The target is a barnase inhibitor from Bacteroidota.

Target sequence: MKKFTIKADNLTDWKSFHREFKNILGFPDYYGENMNAWIDCVDELTEDEQAVIHIENGKSMRETVPEILDAFLECSAFVNYRKIEAGENPSLLVSLGF

Starting antibody Fv, with VH and VL each numbered sequentially: VH: QVQLQESGPGLVKPSETLSLTCTVSGFSSKRFGIHWVRQAPGKGLEWLGVITHDGKTYYNTPFTSRLTISVDTSKNQFSLKLSSVTAADTAVYYCARPQMTSFAHWGQGTLVTVSS VL: EIVLTQSPDFQSVTPKEKVTITCRASQSVGNRFHWYQQKPDQSPKLLIKHATTLQSGIPSRFSGSGSGTDFTLTINSLEAEDAATYYCQQVLKTPYTFGQGTKLEIK

Predicted structure:
Amino acid sequence: MKKFTIKADNLTDWKSFHREFKNILGFPDYYGENMNAWIDCVDELTEDEQAVIHIENGKSMRETVPEILDAFLECSAFVNYRKIEAGENPSLLVSLGF
Amino acid sequence: QVQLQESGPGLVKPSETLSLTCTVSGFSSKRFGIHWVRQAPGKGLEWLGVITHDGKTYYNTPFTSRLTISVDTSKNQFSLKLSSVTAADTAVYYCARPQMTSFAHWGQGTLVTVSS
Amino acid sequence: EIVLTQSPDFQSVTPKEKVTITCRASQSVGNRFHWYQQKPDQSPKLLIKHATTLQSGIPSRFSGSGSGTDFTLTINSLEAEDAATYYCQQVLKTPYTFGQGTKLEIK
Repeated sequence: MKKFTIKADNLTDWKSFHREFKNILGFPDYYGENMNAWIDCVDELTEDEQAVIHIENGKSMRETVPEILDAFLECSAFVNYRKIEAGENPSLLVSLGF
Repeated sequence: QVQLQESGPGLVKPSETLSLTCTVSGFSSKRFGIHWVRQAPGKGLEWLGVITHDGKTYYNTPFTSRLTISVDTSKNQFSLKLSSVTAADTAVYYCARPQMTSFAHWGQGTLVTVSS
Repeated sequence: EIVLTQSPDFQSVTPKEKVTITCRASQSVGNRFHWYQQKPDQSPKLLIKHATTLQSGIPSRFSGSGSGTDFTLTINSLEAEDAATYYCQQVLKTPYTFGQGTKLEIK
């Protein structure tokens, strides 16, 4: 299982969100920096192995960037849904901190 | 099982266009880009370009005027065309499918010789 | 363009010995860097991704180290089947580039 840790403190706007995920998850330099591209990259990243994305202090995003948190959770759920519709196993776990 | 297979003519005359096909199977072709890499006999690997899963292309600088990479998703086929070839374009041509940026899946390669 | 320079170009090695191959990038590439093995008449095979992560199915005698500009591939206790050419690759930005290759032969 692949494990990726991202600090909520670094997720302050959409630009920083896409930069952090590109850098930490290893998206290619031509990454489109939108949530459709995010879904496609995460789907590809988890093609052969499950992954967990752990957001340190992730609950704080409810106060600071609630729209980004909502999109992250919704798109993460959609990655799993799209895999199941394609006859594959769900592949993505998310954690907002403990 | 991810499989990639290059095919095309083994011999191309100078100044003509080299055309290759990469046929892919084993995973959803809608979700990956394909990179092309070549290797001249006895030489190293040279990256040529990429077509992304959303159809955009990026080419290595020396090839921007001569290279076209395309996809036909109905056939699970990618294509490479290189125009105005010279003897310097003689090489084994590979298609490769990345996982993110690492080239985990390669075709077996096809030799193209440019000779009069 | 980011240039990768490997050293040595060629090395004749004895089985069971430790082998190191180096690769230097003309600018920092962080960990956007991979190693490949290529045996004669075969396609390249991914060995190490992100500078240090062993690819699934690759023997544990292979390891990678380094970040930024200086990278090393290590083979602990070389086996005869490891005779091949080894390439480093940067993937920080297109155009992606490879090192010139390091050929290992068995003595």

Nothing here is measured; all structures and effects on binding are a model's predictions.

## VL T94R

Predicted affinity is maintained after VL T94R, with the starting design as the parent sequence. In CDR-L3, Thr94 hydrogen-bonds through its backbone to target Asp29. Arginine keeps that bond and adds packing and a salt bridge to the same aspartate. The charges are complementary, yet no net benefit appears, and threonine stays.

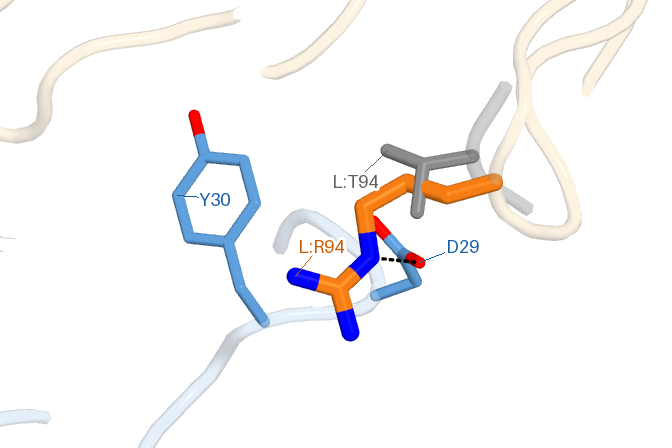
VL T94R, with the old side chain in gray, the new one in orange, and target Asp29 and Tyr30 in blue. These views use one predicted model apiece and draw its polar contacts as dashes; the discussion ignores those that don't recur across predictions.

## VH R31N

Compared with the parent sequence, VH R31N produces equivalent predicted binding. Arg31 of CDR-H1 forms a salt bridge with target Asp43 but lies near the like charge of target Arg82. Neutral asparagine instead packs against Arg82 and hydrogen-bonds to it. Losing an attraction and a repulsion together may balance out, and the substitution is not kept.

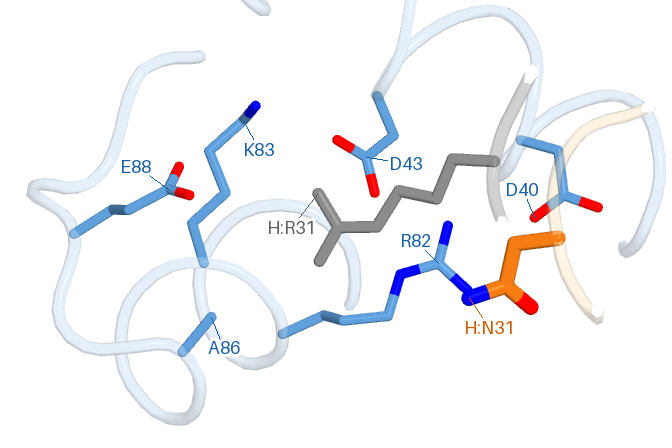
VH R31N near target Asp40, Asp43 and Arg82.

## VL L92I

The computed outcome of VL L92I is flat for binding. Leu92 in CDR-L3 only grazes target Asp29, as does isoleucine, so moving the branch of the side chain changes little at the interface. The parent sequence stands.

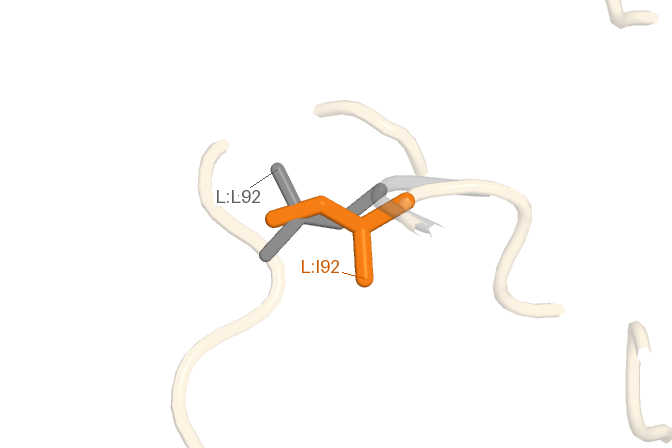
VL L92I, with no target residue near enough to be drawn.

## VH T101I

If VH T101I is made, the parent sequence is expected to remain the better binder. Both threonine and isoleucine at this CDR-H3 position rest against target Pro28, so the contacts do not explain the loss. The smaller, polar threonine may suit the loop better.

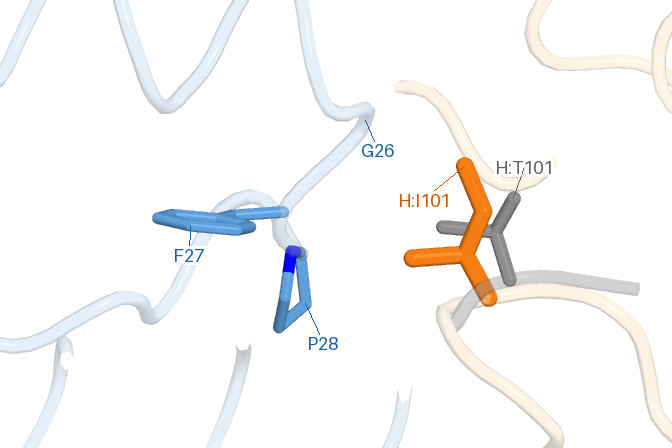
VH T101I beside target Gly26, Phe27 and Pro28.

## VH R97D

Modelled affinity holds at the level of the parent sequence after VH R97D. The CDR-H3 salt bridge to target Glu47 gives way to an aspartate close to target Glu44 and Glu47, normally an unfavorable arrangement. VH Arg31 switches from target Asp43 to Glu47, which may compensate. Arg97 is retained.

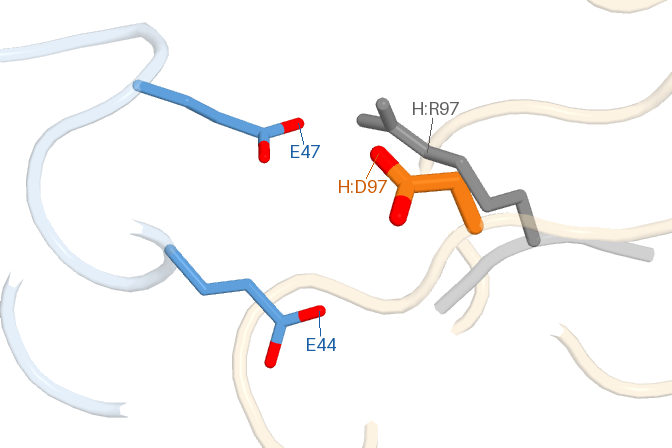
VH R97D with target Glu44 and Glu47.

## VH P98R

VH P98R produces far looser predicted binding than the parent sequence. Pro98 in CDR-H3 makes only marginal contact with target Glu44, and the arginine variant cannot be placed reliably, so its contacts are unknown. Proline restricts the backbone and may help hold this loop in shape.

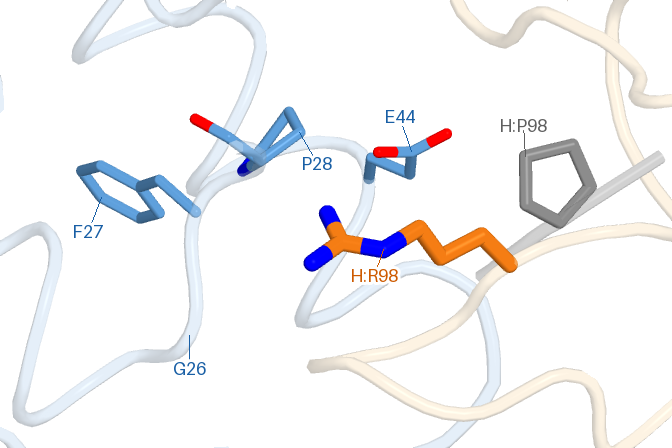
VH P98R with target Gly26, Phe27, Pro28 and Glu44.

## VH H35R

Against the parent sequence, VH H35R is computed to be negative for binding. His35 of CDR-H1 lightly touches target Tyr30, whereas arginine hydrogen-bonds to it. The new bond does not account for the decline; a long, charged side chain may be hard to accommodate here.

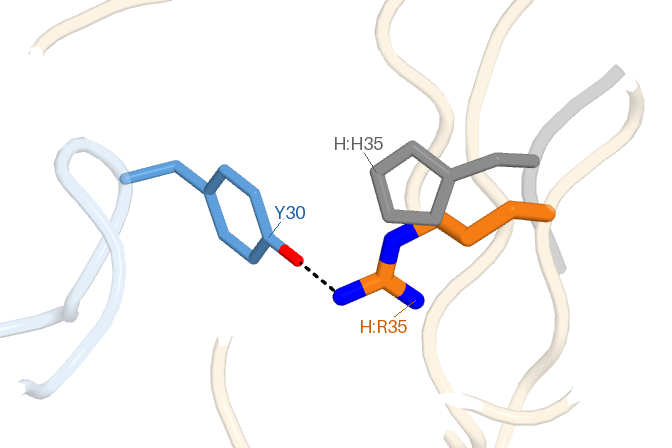
VH H35R beside target Tyr30.

## VL R32L

If VL R32L goes ahead, the variant is predicted to bind less well than the parent sequence. Arg32 in CDR-L1 hydrogen-bonds to the backbone of target Lys22 and Phe27 and lies against Gly26. The leucine side chain cannot donate hydrogen bonds and finds no lasting contact, which probably explains the loss.

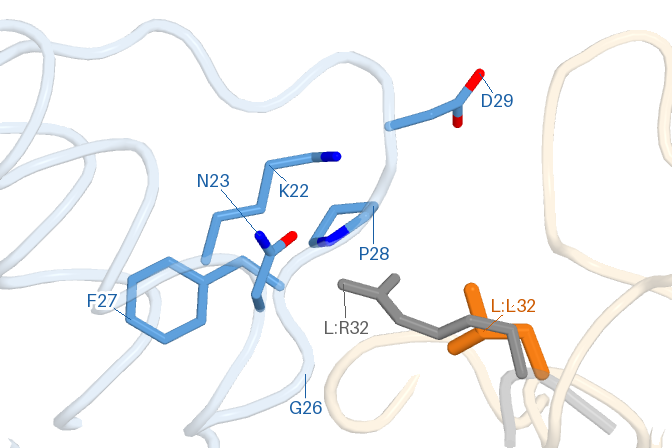
VL R32L with target Lys22, Gly26 and Phe27.

## VH M100L

Predicted affinity increases greatly with VH M100L, and this variant becomes the parent sequence. Met100 of CDR-H3 sits among target Gly26, Phe27, Cys41, Glu44 and Leu45, and leucine packs against all but Gly26. Its branched, less flexible side chain plausibly fits this largely hydrophobic pocket at a lower cost in motion. Elsewhere, VH Gln99 gains packing against target Glu47, and VL Lys49 a salt bridge to target Asp48.

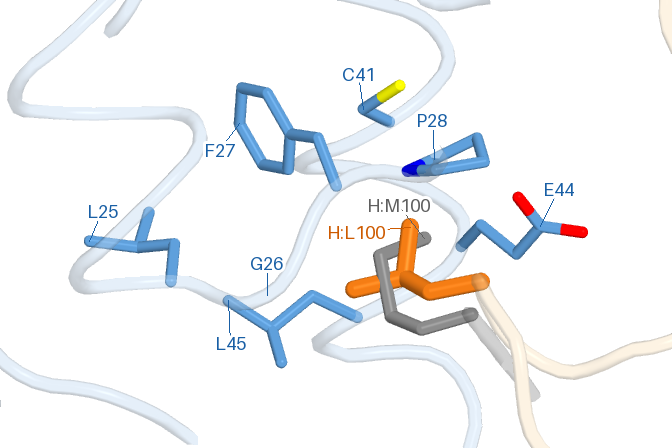
VH M100L among target Phe27, Cys41, Glu44 and Leu45.

## VL Y96W

VL Y96W produces tighter predicted binding than the new parent sequence and is carried forward. With VH Leu100 in place, Tyr96 of CDR-L3 only skims target Pro28, Asp29 and Tyr30. Tryptophan packs against Pro28 and Tyr30 and hydrogen-bonds to Asp29. The larger indole appears to reach across this target loop while still offering a hydrogen-bond donor.

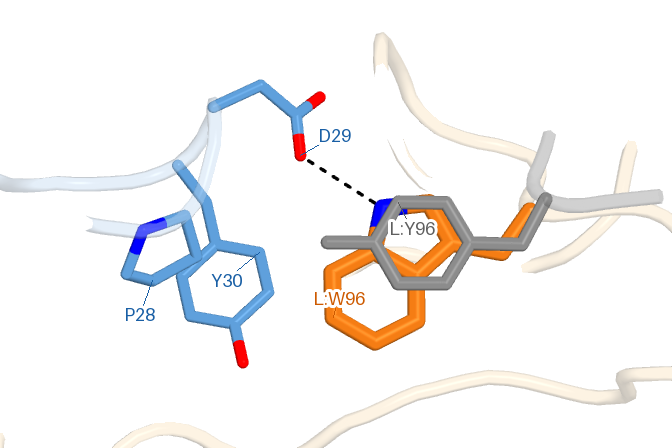
VL Y96W beside target Pro28, Asp29 and Tyr30.

## VH L100W

The computed effect of VH L100W on binding is strongly negative relative to the parent sequence. Tryptophan keeps contact with target Leu45 but gives up leucine's packing against Phe27, Pro28, Cys41 and Glu44, lying instead against Lys2, Phe4 and Leu25. Neighboring VH Gln99 loses its hydrogen bonds to target Glu44, Leu45 and Asp48. The ring seems too large for the pocket.

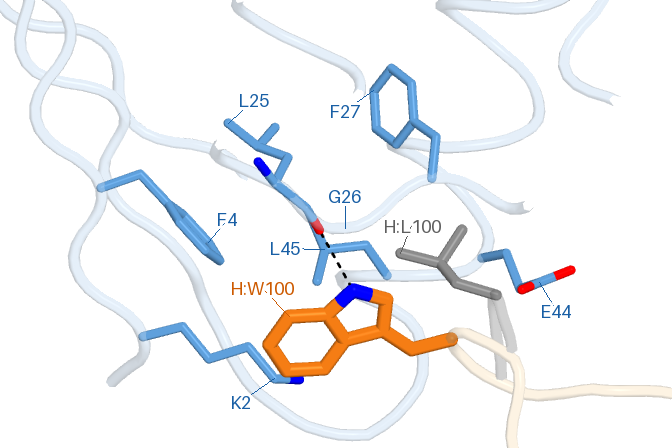
VH L100W with target Lys2, Phe4, Leu25, Phe27 and Leu45.

## VL L92P

If VL L92P is made, the parent sequence is expected to be much the better binder. Proline, like leucine, scarcely meets target Asp29, but VL Arg32 loses its hydrogen bond to target Phe27 and VH Leu100 its packing against target Pro28. Proline may distort CDR-L3 and so disturb the adjacent loops.

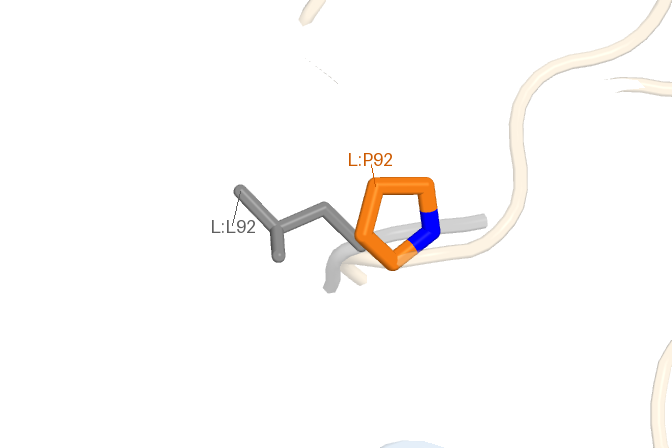
VL L92P, with no target residue within drawing range.

## VH F32D

Predicted affinity after VH F32D stays level with that of the parent sequence. Phe32 in CDR-H1 leans on target Glu44, while aspartate has no stable partner. VH His53 moves its hydrogen bond from target Asp40 to Glu44. The aromatic contact appears dispensable, though phenylalanine is kept.

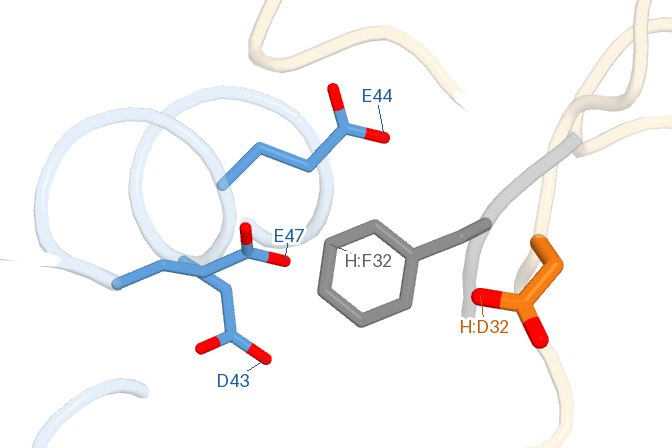
VH F32D near target Asp43, Glu44 and Glu47.

## VH R31T

VH R31T produces modelled binding equivalent to that of the parent sequence. In this background VH Arg31 packs against target Arg82 despite their like charges. Threonine contacts target Asp40 instead, and VH Arg97 gains a salt bridge to target Glu44. As with asparagine, the position seems tolerant, and arginine remains.

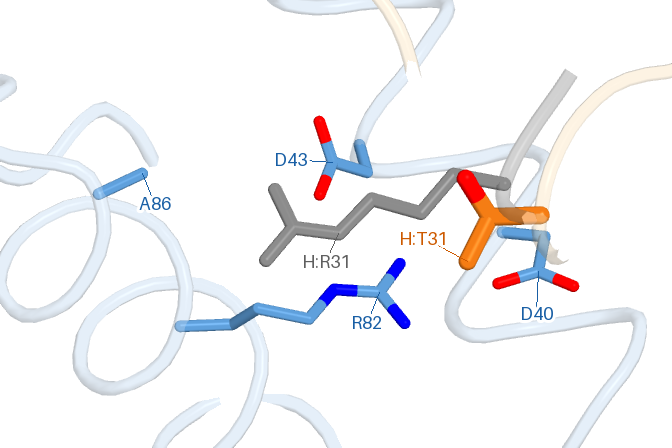
VH R31T near target Asp40, Asp43 and Arg82.

## VH G33A

Computed against the parent sequence, VH G33A is positive for binding, and it is adopted. Gly33 in CDR-H1 has no consistent target contact, whereas the alanine methyl group packs against target Tyr30. Nearby, VH Lys30 gains a salt bridge to target Asp43, and VH Arg31 leaves target Arg82 for Asp40. Both the added packing and a less flexible loop may contribute.

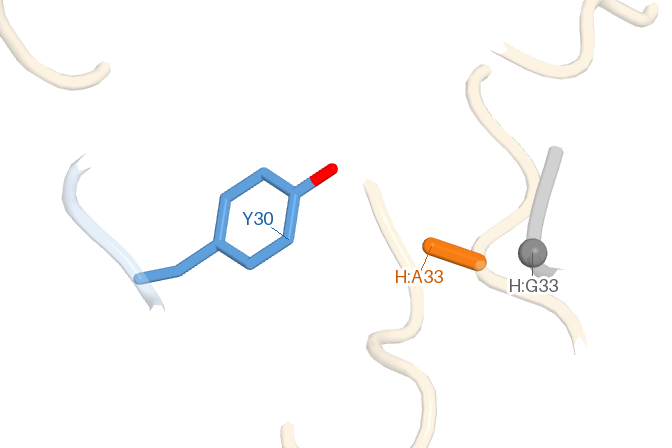
VH G33A beside target Tyr30.

## VL K93L

If VL K93L is introduced, the variant is predicted to match the parent sequence as a binder. Either side chain at this CDR-L3 position merely brushes target Asp29, suggesting that the positive charge contributes little. VL Thr94 gains a hydrogen bond to that aspartate without evident benefit, and lysine stays.

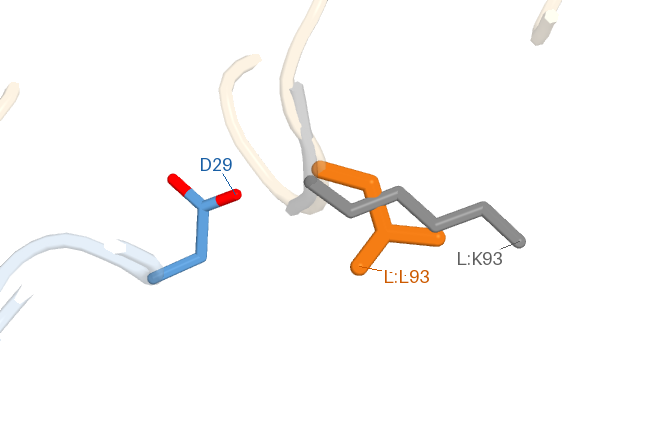
VL K93L near target Asp29.

## VL L92N

With the parent sequence as reference, predicted affinity is maintained after VL L92N. Asparagine has the same glancing contact with target Asp29 as leucine, and VL Arg32 loses its packing against target Gly26 at no apparent cost. The substitution is not carried forward.

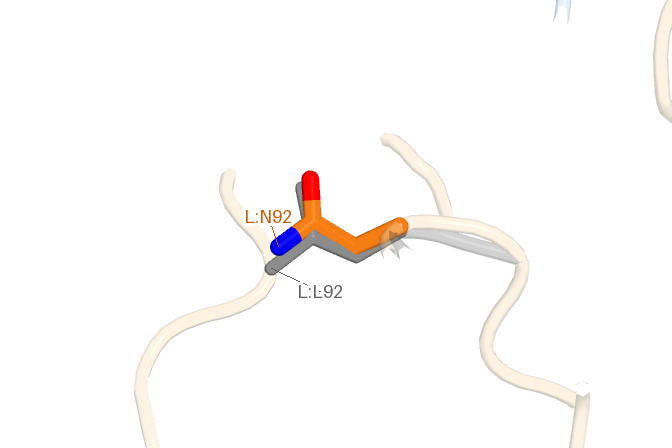
VL L92N, with no target residue close enough to appear.

## What the predictions favor

The best design combines VH M100L, VL Y96W and VH G33A, and is predicted to bind far better than the starting Fv.

Final sequence: VH: QVQLQESGPGLVKPSETLSLTCTVSGFSSKRFAIHWVRQAPGKGLEWLGVITHDGKTYYNTPFTSRLTISVDTSKNQFSLKLSSVTAADTAVYYCARPQLTSFAHWGQGTLVTVSS VL: EIVLTQSPDFQSVTPKEKVTITCRASQSVGNRFHWYQQKPDQSPKLLIKHATTLQSGIPSRFSGSGSGTDFTLTINSLEAEDAATYYCQQVLKTPWTFGQGTKLEIK

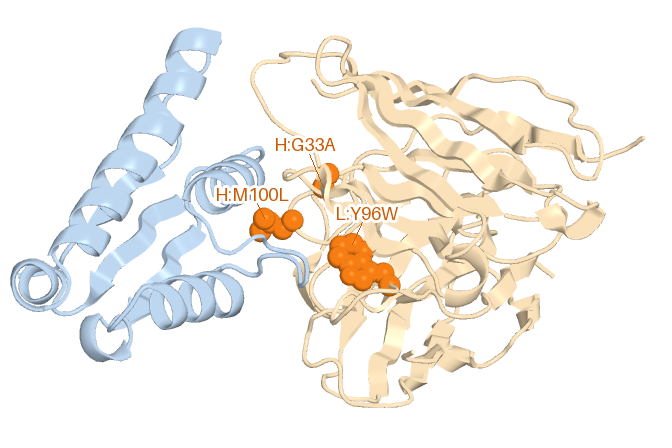
The final complex, with the target in pale blue, the binder in pale orange and the side chains that differ from the start as orange spheres.

The predictions favor a close fit at two neighboring sites. The pocket lined by target Phe27, Cys41, Glu44 and Leu45 prefers a compact aliphatic residue at VH position 100, with leucine well ahead of methionine and tryptophan. The target loop from Gly26 to Tyr30 favors a broad aromatic donor at VL Trp96, a methyl group at VH Ala33, threonine over isoleucine at VH position 101, and VL Arg32 to hydrogen-bond to its backbone.

Charge around the acidic rim appears to matter less: adding, removing or reversing it at VH positions 31, 32 and 97 or VL positions 93 and 94 leaves predicted binding about level. The changes to avoid are excess bulk in the pocket, loss of the VL Arg32 hydrogen bonds, arginine in place of VH His35 or Pro98, and proline at the otherwise tolerant VL position 92.